On this DUF7574 domain-containing protein, the nanobody covers a patch where several loops meet strand edges and two helical segments, one of them near the C-terminus. The surface mixes acidic and basic side chains with small residues and a few hydrophobic ones.

Target sequence: MAAFTKYDHSTGSYKAVPGTEDFIEVDVADTGGYSWSAFGVYFSPSARRYFWLSDSGCSCYSYGEYVASIEDFENGSREDALRAAKAEVTVPTKEDRWGDYFTQDQRDRILAAIRNFDEAAAAKEATK

Starting nanobody: EVQLVESGGGLVQAGGSLRLSCVASGITLDDAPLAWYRQPPGNERDWVATIIGDITVYADSVKGRFTVSRDNAKNTLYLQMNSLEPEDTATYYCWDYANDIWGQGTLVTVSS

Predicted starting complex, target first:
């Protein structure tokens, strides 16, 4: 099942974030590395709405570690999610870059994934 | 056993208002996704509104007229329907995604 999960230090296990039980992952772009950035996009068929989370950190911090509930995600329409991905999944064009960065392939892939996501099929499957 | 029971439907004149209730038993309504759907006579079930935590979303056809809310103390989901139109005539269902449970429905008839 698709819920957004995060590591819970108090129990030593992964726990679902409340409200994300029906999330379907659309795509996640993750630079990796010690100074990482990541951008994940999810679709909620019950809400017919996209949710996304942009995050970054060092090797001591995990993507979404501080997310407490679905309200910590940005949310909106397909067009809102596209706009967010275009703004956050940027590819450096100059040699003067620092840290880890996204690739053009990751950008192209996540934009295509959002653009082509079949909301109707997802919503219909959720109500079966 | 998990059950959802809708109530509050009836006959109302166009321009009027109704509030529907959906009482849950066997589960605690919390931050989980909860939705209202409606089925007009002879048509398929259409999505109306969803509440997840404090986030509410509405179908374009009902925006500004309908309001979904939840009272966790009463374990109840509500749909406030204002400025009703004959096109709103349908059987209204509540749905709990996490348990995949539907209520039996409550009929709303809006006369012209």
């Amino acid at each position: 099942m698709a819920a957004f999960t995060k590591y819970d230090h108090s129990t030593g296990s992964y726990k679902a974030v409340p409200g994300t039980e029906d999330f379907i992952e659309v795509d996640v772009a993750d630079t990796g590395g010690y100074s990482w950035s990541a951008f994940g996009v999810y679709f909620s068929p019950s809400a017919r709405r996209y949710f996304w989370l942009s995050d970054s950190g060092c090797s001591c911090y995990s993507y979404g570690e501080y997310v407490a509930s679905i309200e910590d995600f940005e949310n909106g329409s397909r067009e809102d999610a596209l706009r967010a991905a275009k703004a956050e999944v940027t590819v450096p064009t100059k040699e003067d870059r620092w840290g880890d960065y996204f690739t053009q392939d990751q950008r192209d892939r996540i934009l295509a994934a959002i653009r082509n996501f079949d909301e109707a099929a997802a919503a219909k499957e959720a109500t079966k | 056993e998990v059950q959802l029971v809708e109530s509050g439907g009836g006959l109302v004149q166009a321009g009027g208002s109704l509030r529907l209730s959906c009482v849950a038993s066997g589960i605690t309504l919390d931050d989980a996704p909860l939705a209202w759907y409606r089925q007009p006579p002879g048509n398929e079930r259409d999505w109306v509104a969803t509440i997840i935590g404090d986030i509410t979303v509405y179908a374009d056809s009902v925006k500004g007229r309908f309001t979904v809310s939840r009272d966790n103390a009463k374990n109840t989901l509500y749909l406030q329907m204002n400025s009703l139109e004959p096109e709103d005539t349908a059987t209204y269902y509540c749905w709990d995604y996490a348990n995949d449970i539907w209520g039996q429905g409550t009929l709303v008839t809006v006369s012209s």

Every structure here is computed, and each effect reflects how a prediction rates the interface, so nothing has been measured. Numbering runs sequentially along each chain, with no antibody numbering scheme. Each mutant is built on the current lead and compared with it.

### Mutant 1: position 50

As far as predicted binding goes, T to M at position 50 is detrimental. In CDR2, T50 hydrogen bonds to the backbone of target S46 and sits against S46 and A47. The mutant has no reliable pose. Methionine is longer and lacks the hydroxyl, so it probably fits this close polar contact poorly. T50 stays.

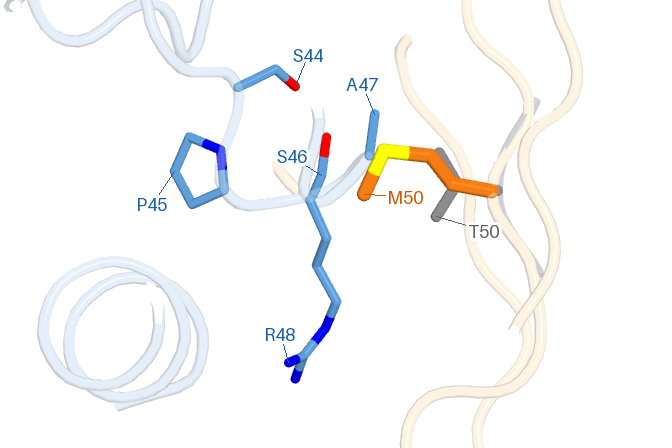
T to M at position 50, overlaid on the earlier pose near target S46 and A47, with the old side chain gray, the new one orange and target residues blue. Each close-up shows one of several predicted models, with close polar atoms joined by dashes; the text counts only contacts that most of the models share.

### Mutant 2: positions 53 and 54

Given G to A at position 53 and D to R at position 54, the model expects improved binding. Both CDR2 residues face target E71. G53 only grazes it, whereas A53 rests against it. D54 puts a negative charge beside that glutamate, while R54 forms a salt bridge and keeps the backbone hydrogen bond. Relieved repulsion and added packing could both help, but their shares can't be separated here. This becomes the current lead.

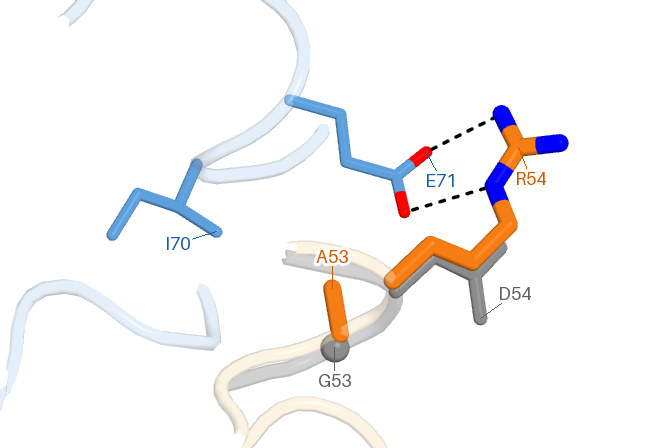
G to A at position 53 and D to R at position 54, beside target I70 and E71.

### Mutant 3: position 55

Following I to E at position 55, the complex is predicted to be much less stable. The binder's I55, in CDR2, lies against target F51, and with glutamate the model cannot settle on a pose. A carboxylate is presumably a poor replacement for a hydrocarbon against that ring. I55 stays.

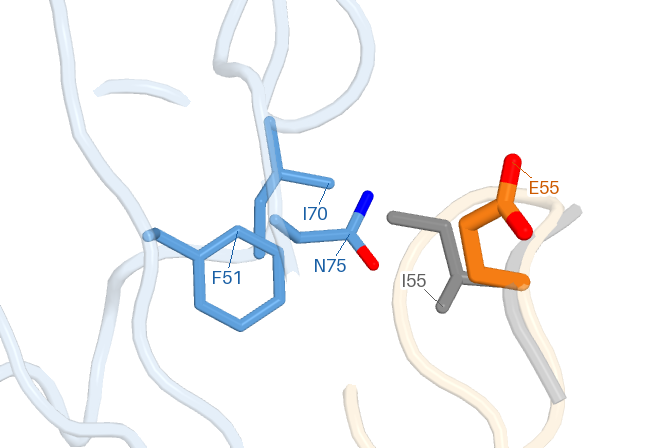
I to E at position 55, overlaid on the earlier pose near target F51, I70 and N75.

### Mutant 4: position 54

With R to F at position 54, the binder ends up binding far worse in the model. R54 offers target E71 a backbone hydrogen bond, packing and a salt bridge, whereas the mutant has no dependable placement. A rigid, nonpolar ring may be hard to accommodate beside this carboxylate. The current lead keeps R54.

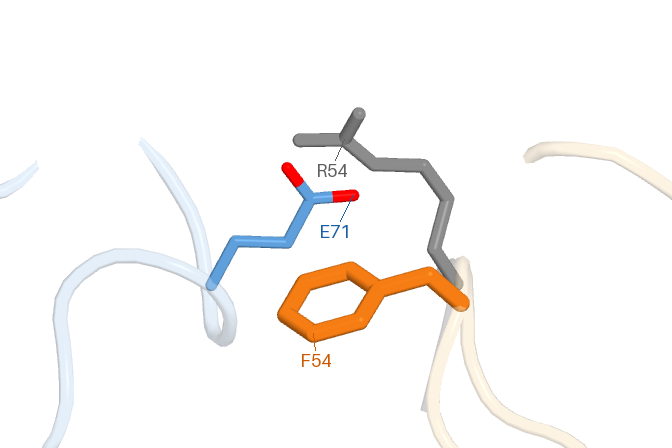
R to F at position 54, next to target E71.

### Mutant 5: position 100

For predicted binding, D to L at position 100 is beneficial. In CDR3, D100 only brushes target K128, and L100 instead lightly touches target M1 and A126, nonpolar neighbours that plausibly suit leucine.

Other contacts shift too. Binder P33 picks up target D22 and binder Y97 picks up S46, while binder T50, V57 and W95 lose A47, R49 and A126, respectively. The benefit may therefore come partly from a reseated interface. L100 is carried forward.

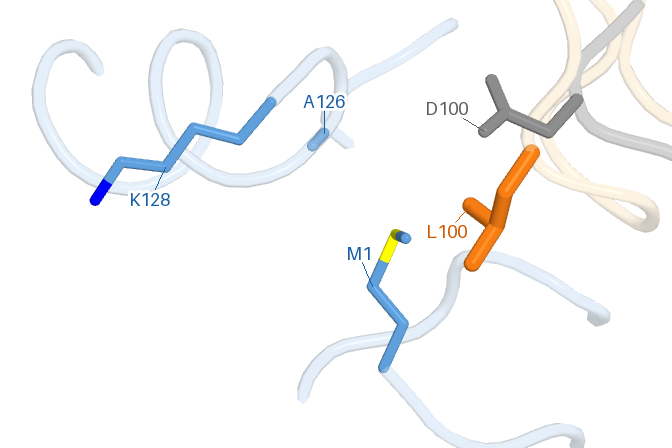
D to L at position 100, near target M1, A126 and K128.

### Mutant 6: position 55

Given I to L at position 55, the model expects essentially unaltered binding. Leucine meets target F51 as isoleucine does, although binder I52 loses contact with target A47. A hydrophobic side chain of the same size seems able to do the same job. The current lead is unchanged.

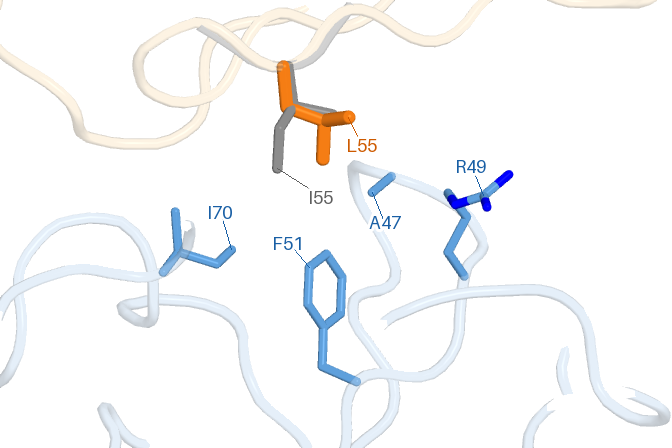
I to L at position 55, among target A47, R49, F51 and I70.

### Mutant 7: position 33

After P to V at position 33, the modelled complex is far less stable. P33, in CDR1, nestles against the target loop at G19, E21 and D22, and the valine mutant has no trustworthy pose. Proline's compact ring and restricted backbone may be what lets CDR1 sit so close. P33 stays.

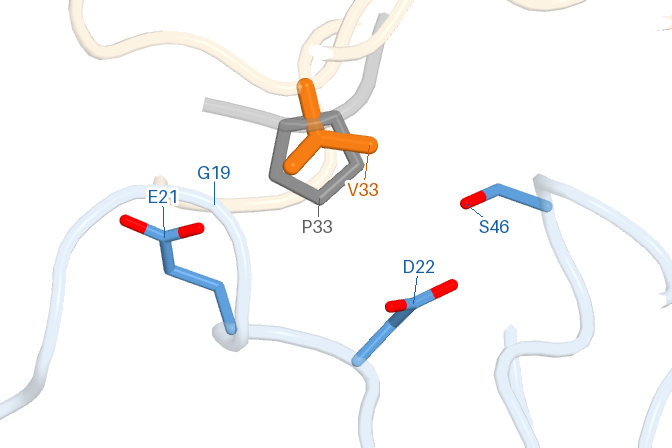
P to V at position 33, facing target G19, E21 and D22.

### Mutant 8: position 55

As for V in place of I at position 55, the binder is predicted to bind far worse. Isoleucine reaches target F51, but valine leaves the docking uncertain. Since leucine is tolerated, being hydrophobic is apparently not enough, and valine may be one carbon too short. I55 is retained.

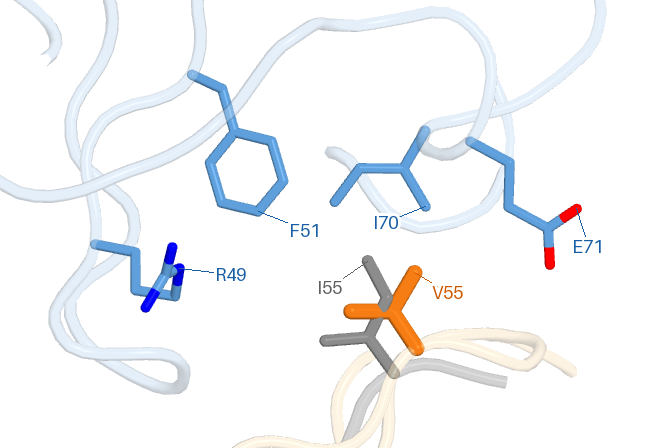
I to V at position 55, near target R49, F51, I70 and E71.

### Mutant 9: position 32

In terms of computed binding, A to Y at position 32 is detrimental. A32, in CDR1, skims target E21. Tyrosine finds no consistent partner, and neighbouring binder P33 loses target D22. The ring may disturb how CDR1 sits while adding nothing of its own. The substitution is dropped.

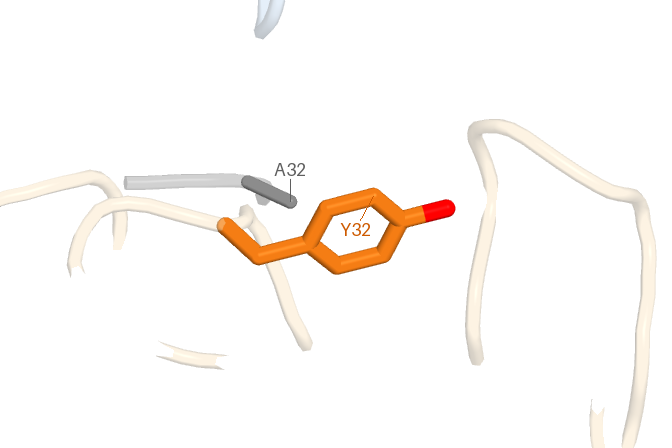
A to Y at position 32, with the old binder overlaid on the new pose and no target residue close enough to draw.

### Mutant 10: position 97

Given Y to N at position 97, the model expects diminished binding. Y97, in CDR3, touches target D22, S46, A126 and T127, and asparagine keeps only D22. Binder T50 and V57 regain target A47 and R49, but binder P33 loses both E21 and D22. That weakened CDR1 contact could matter more than the missing ring itself. The current lead keeps Y97.

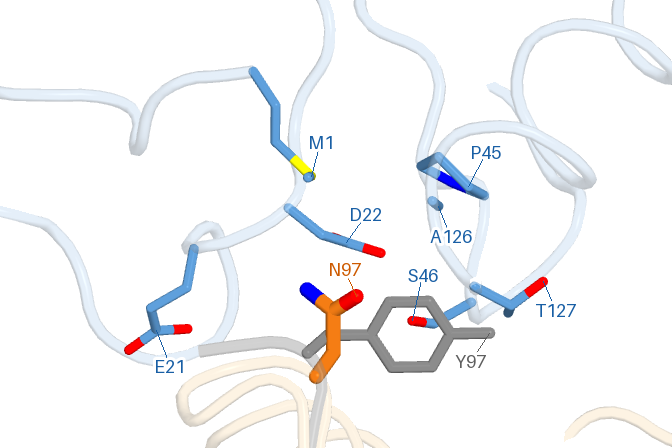
Y to N at position 97, among target D22, S46, A126 and T127.

### Mutant 11: position 33

Following P to L at position 33, the predicted complex is much less stable. Proline's fit against target G19, E21 and D22 gives way to no convincing pose. With two aliphatic replacements behaving alike, proline's shape or backbone constraint looks more important than its hydrophobicity. P33 stays.

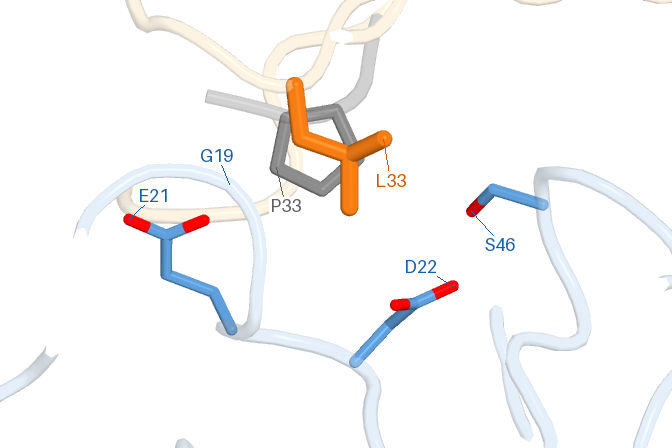
P to L at position 33, facing target G19, E21 and D22.

### Mutant 12: position 54

With R to A at position 54, the binder is expected to bind about as well as before. In the current lead, R54 touches target E71 and hydrogen bonds to it through the backbone, though this pose shows no salt bridge. Alanine keeps just the hydrogen bond.

That suggests the positive charge is dispensable, and that mutant 2 owes more to removing aspartate, adding A53, or both. R54 remains in place.

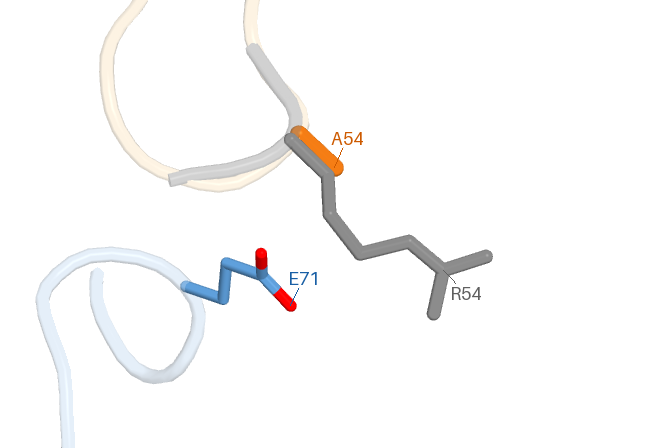
R to A at position 54, next to target E71.

### Mutant 13: position 97

As far as modelled binding goes, Y to G at position 97 is beneficial. Tyrosine's contacts with target D22, S46, A126 and T127 shrink to a faint touch on D22 and S46. Binder T50 and V57 regain target A47 and R49, and binder D31 loses target P18.

Unlike asparagine, glycine does not cost binder P33 its contacts. The extra room or backbone freedom may let the rest of the interface settle better. This is now the current lead.

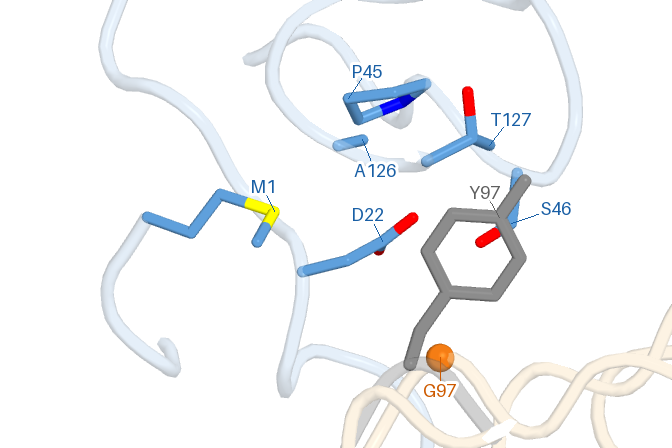
Y to G at position 97, among target D22, S46, A126 and T127.

### Mutant 14: position 32

Given A to K at position 32, the model expects improved binding. Both residues make only glancing contact with target E21, so the contacts don't explain the gain. Longer-range attraction to the acidic target pair E21 and D22 is plausible, and tyrosine could not supply that. K32 is carried forward.

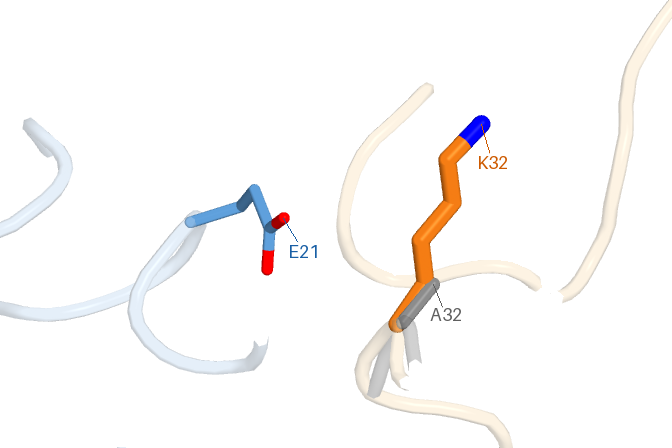
A to K at position 32, near target E21.

### Mutant 15: position 55

Following I to L at position 55 in this newer background, the complex is predicted to be about equally stable. I55 now touches target F51 and E71, while leucine touches only F51. Contact with the aromatic ring again looks like the part that matters. The current lead keeps isoleucine.

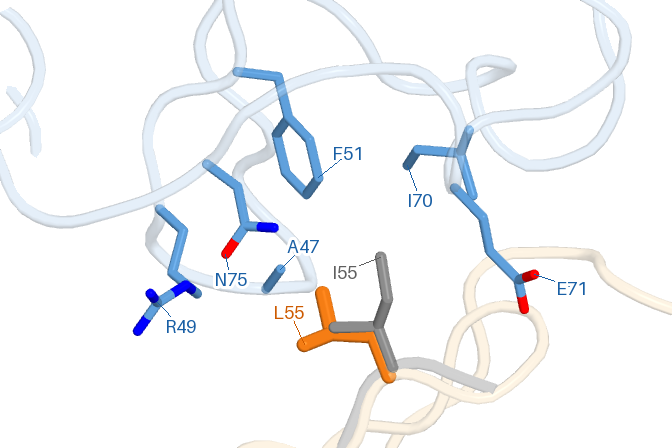
I to L at position 55, near target F51, I70 and E71.

### Mutant 16: position 95

As for W to H at position 95, the binder ends up with better predicted binding. W95, in CDR3, leans on target T127, whereas histidine only grazes A126 and T127. Binder L100 gains packing against target A126, and binder P33 loses target G19. The smaller ring may let L100 settle against the target's C-terminal helix. H95 joins the current lead.

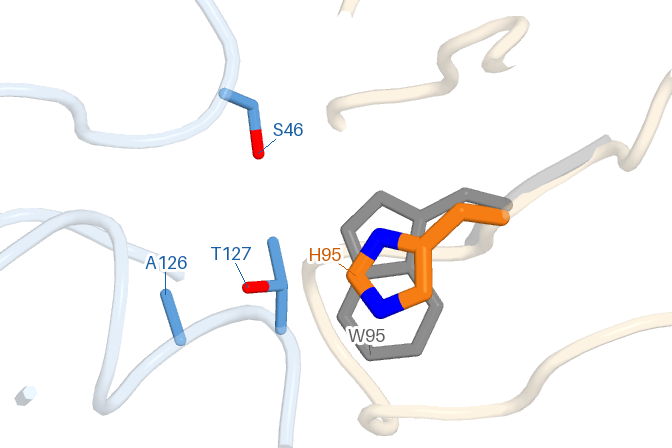
W to H at position 95, near target S46, A126 and T127.

### Mutant 17: position 97

For computed binding, G to L at position 97 is strongly detrimental. Glycine is barely within reach of target M1, D22 and S46, while leucine presses against all three and A126. Binder V57 gains target A47, and binder H95 gains a hydrogen bond to the backbone of target A126.

However, binder L100 loses both M1 and A126. The new leucine may displace it while putting a nonpolar group against acidic D22, so added contacts need not help. G97 stays.

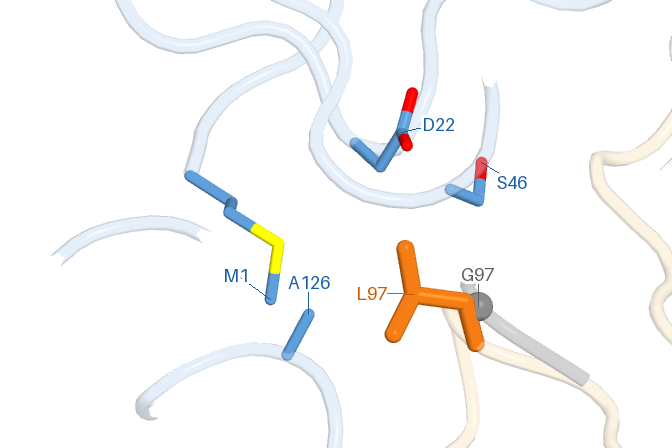
G to L at position 97, among target M1, D22, S46 and A126.

### Mutant 18: position 54

Given R to N at position 54, the model expects much the same binding. R54 forms a salt bridge with target E71 in this pose. Asparagine swaps it for a hydrogen bond and keeps the packing and the backbone hydrogen bond. As with alanine, positive charge appears optional. The current lead stands.

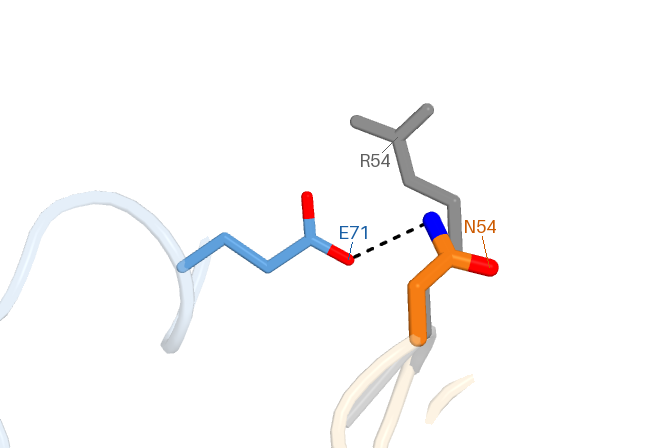
R to N at position 54, next to target E71.

### The resulting design

The best design overall comes from mutant 16 and carries K32, A53, R54, H95, G97 and L100. It is predicted to bind far better than the starting nanobody, with a confidently modelled interface.

Its sequence: EVQLVESGGGLVQAGGSLRLSCVASGITLDDKPLAWYRQPPGNERDWVATIIARITVYADSVKGRFTVSRDNAKNTLYLQMNSLEPEDTATYYCHDGANLIWGQGTLVTVSS

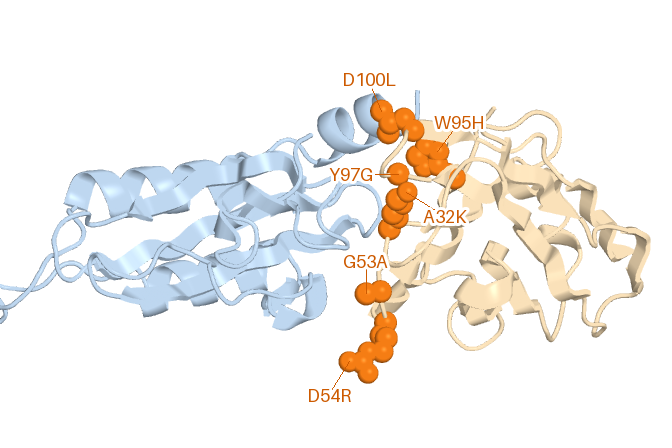
The whole final complex, with the target pale blue, the binder pale orange and side chains that differ from the start as orange spheres.

In CDR2, the predictions favor keeping T50 against target S46 and A47, and isoleucine or leucine at 55 against target F51. Avoid methionine at 50 and valine or glutamate at 55. Beside target E71, they favor A53 with a residue at 54 that keeps the backbone hydrogen bond. Arginine, alanine and asparagine all serve, phenylalanine does not, and aspartate brings a like charge.

In CDR1, they favor P33 against target E21 and D22, with valine and leucine both costly. Next door at 32, lysine is preferred and tyrosine is best avoided.

In CDR3, they favor leucine at 100 against target M1 and A126, with histidine at 95 and glycine at 97 apparently leaving it room. Avoid asparagine and especially leucine at 97.

Binder Y37 and W102 on target T127, W47 on R48, I52 on G19 and I70, V57 on R49 and A98 on E21 complete the modelled interface. They are not varied here, so their side-chain preferences remain open.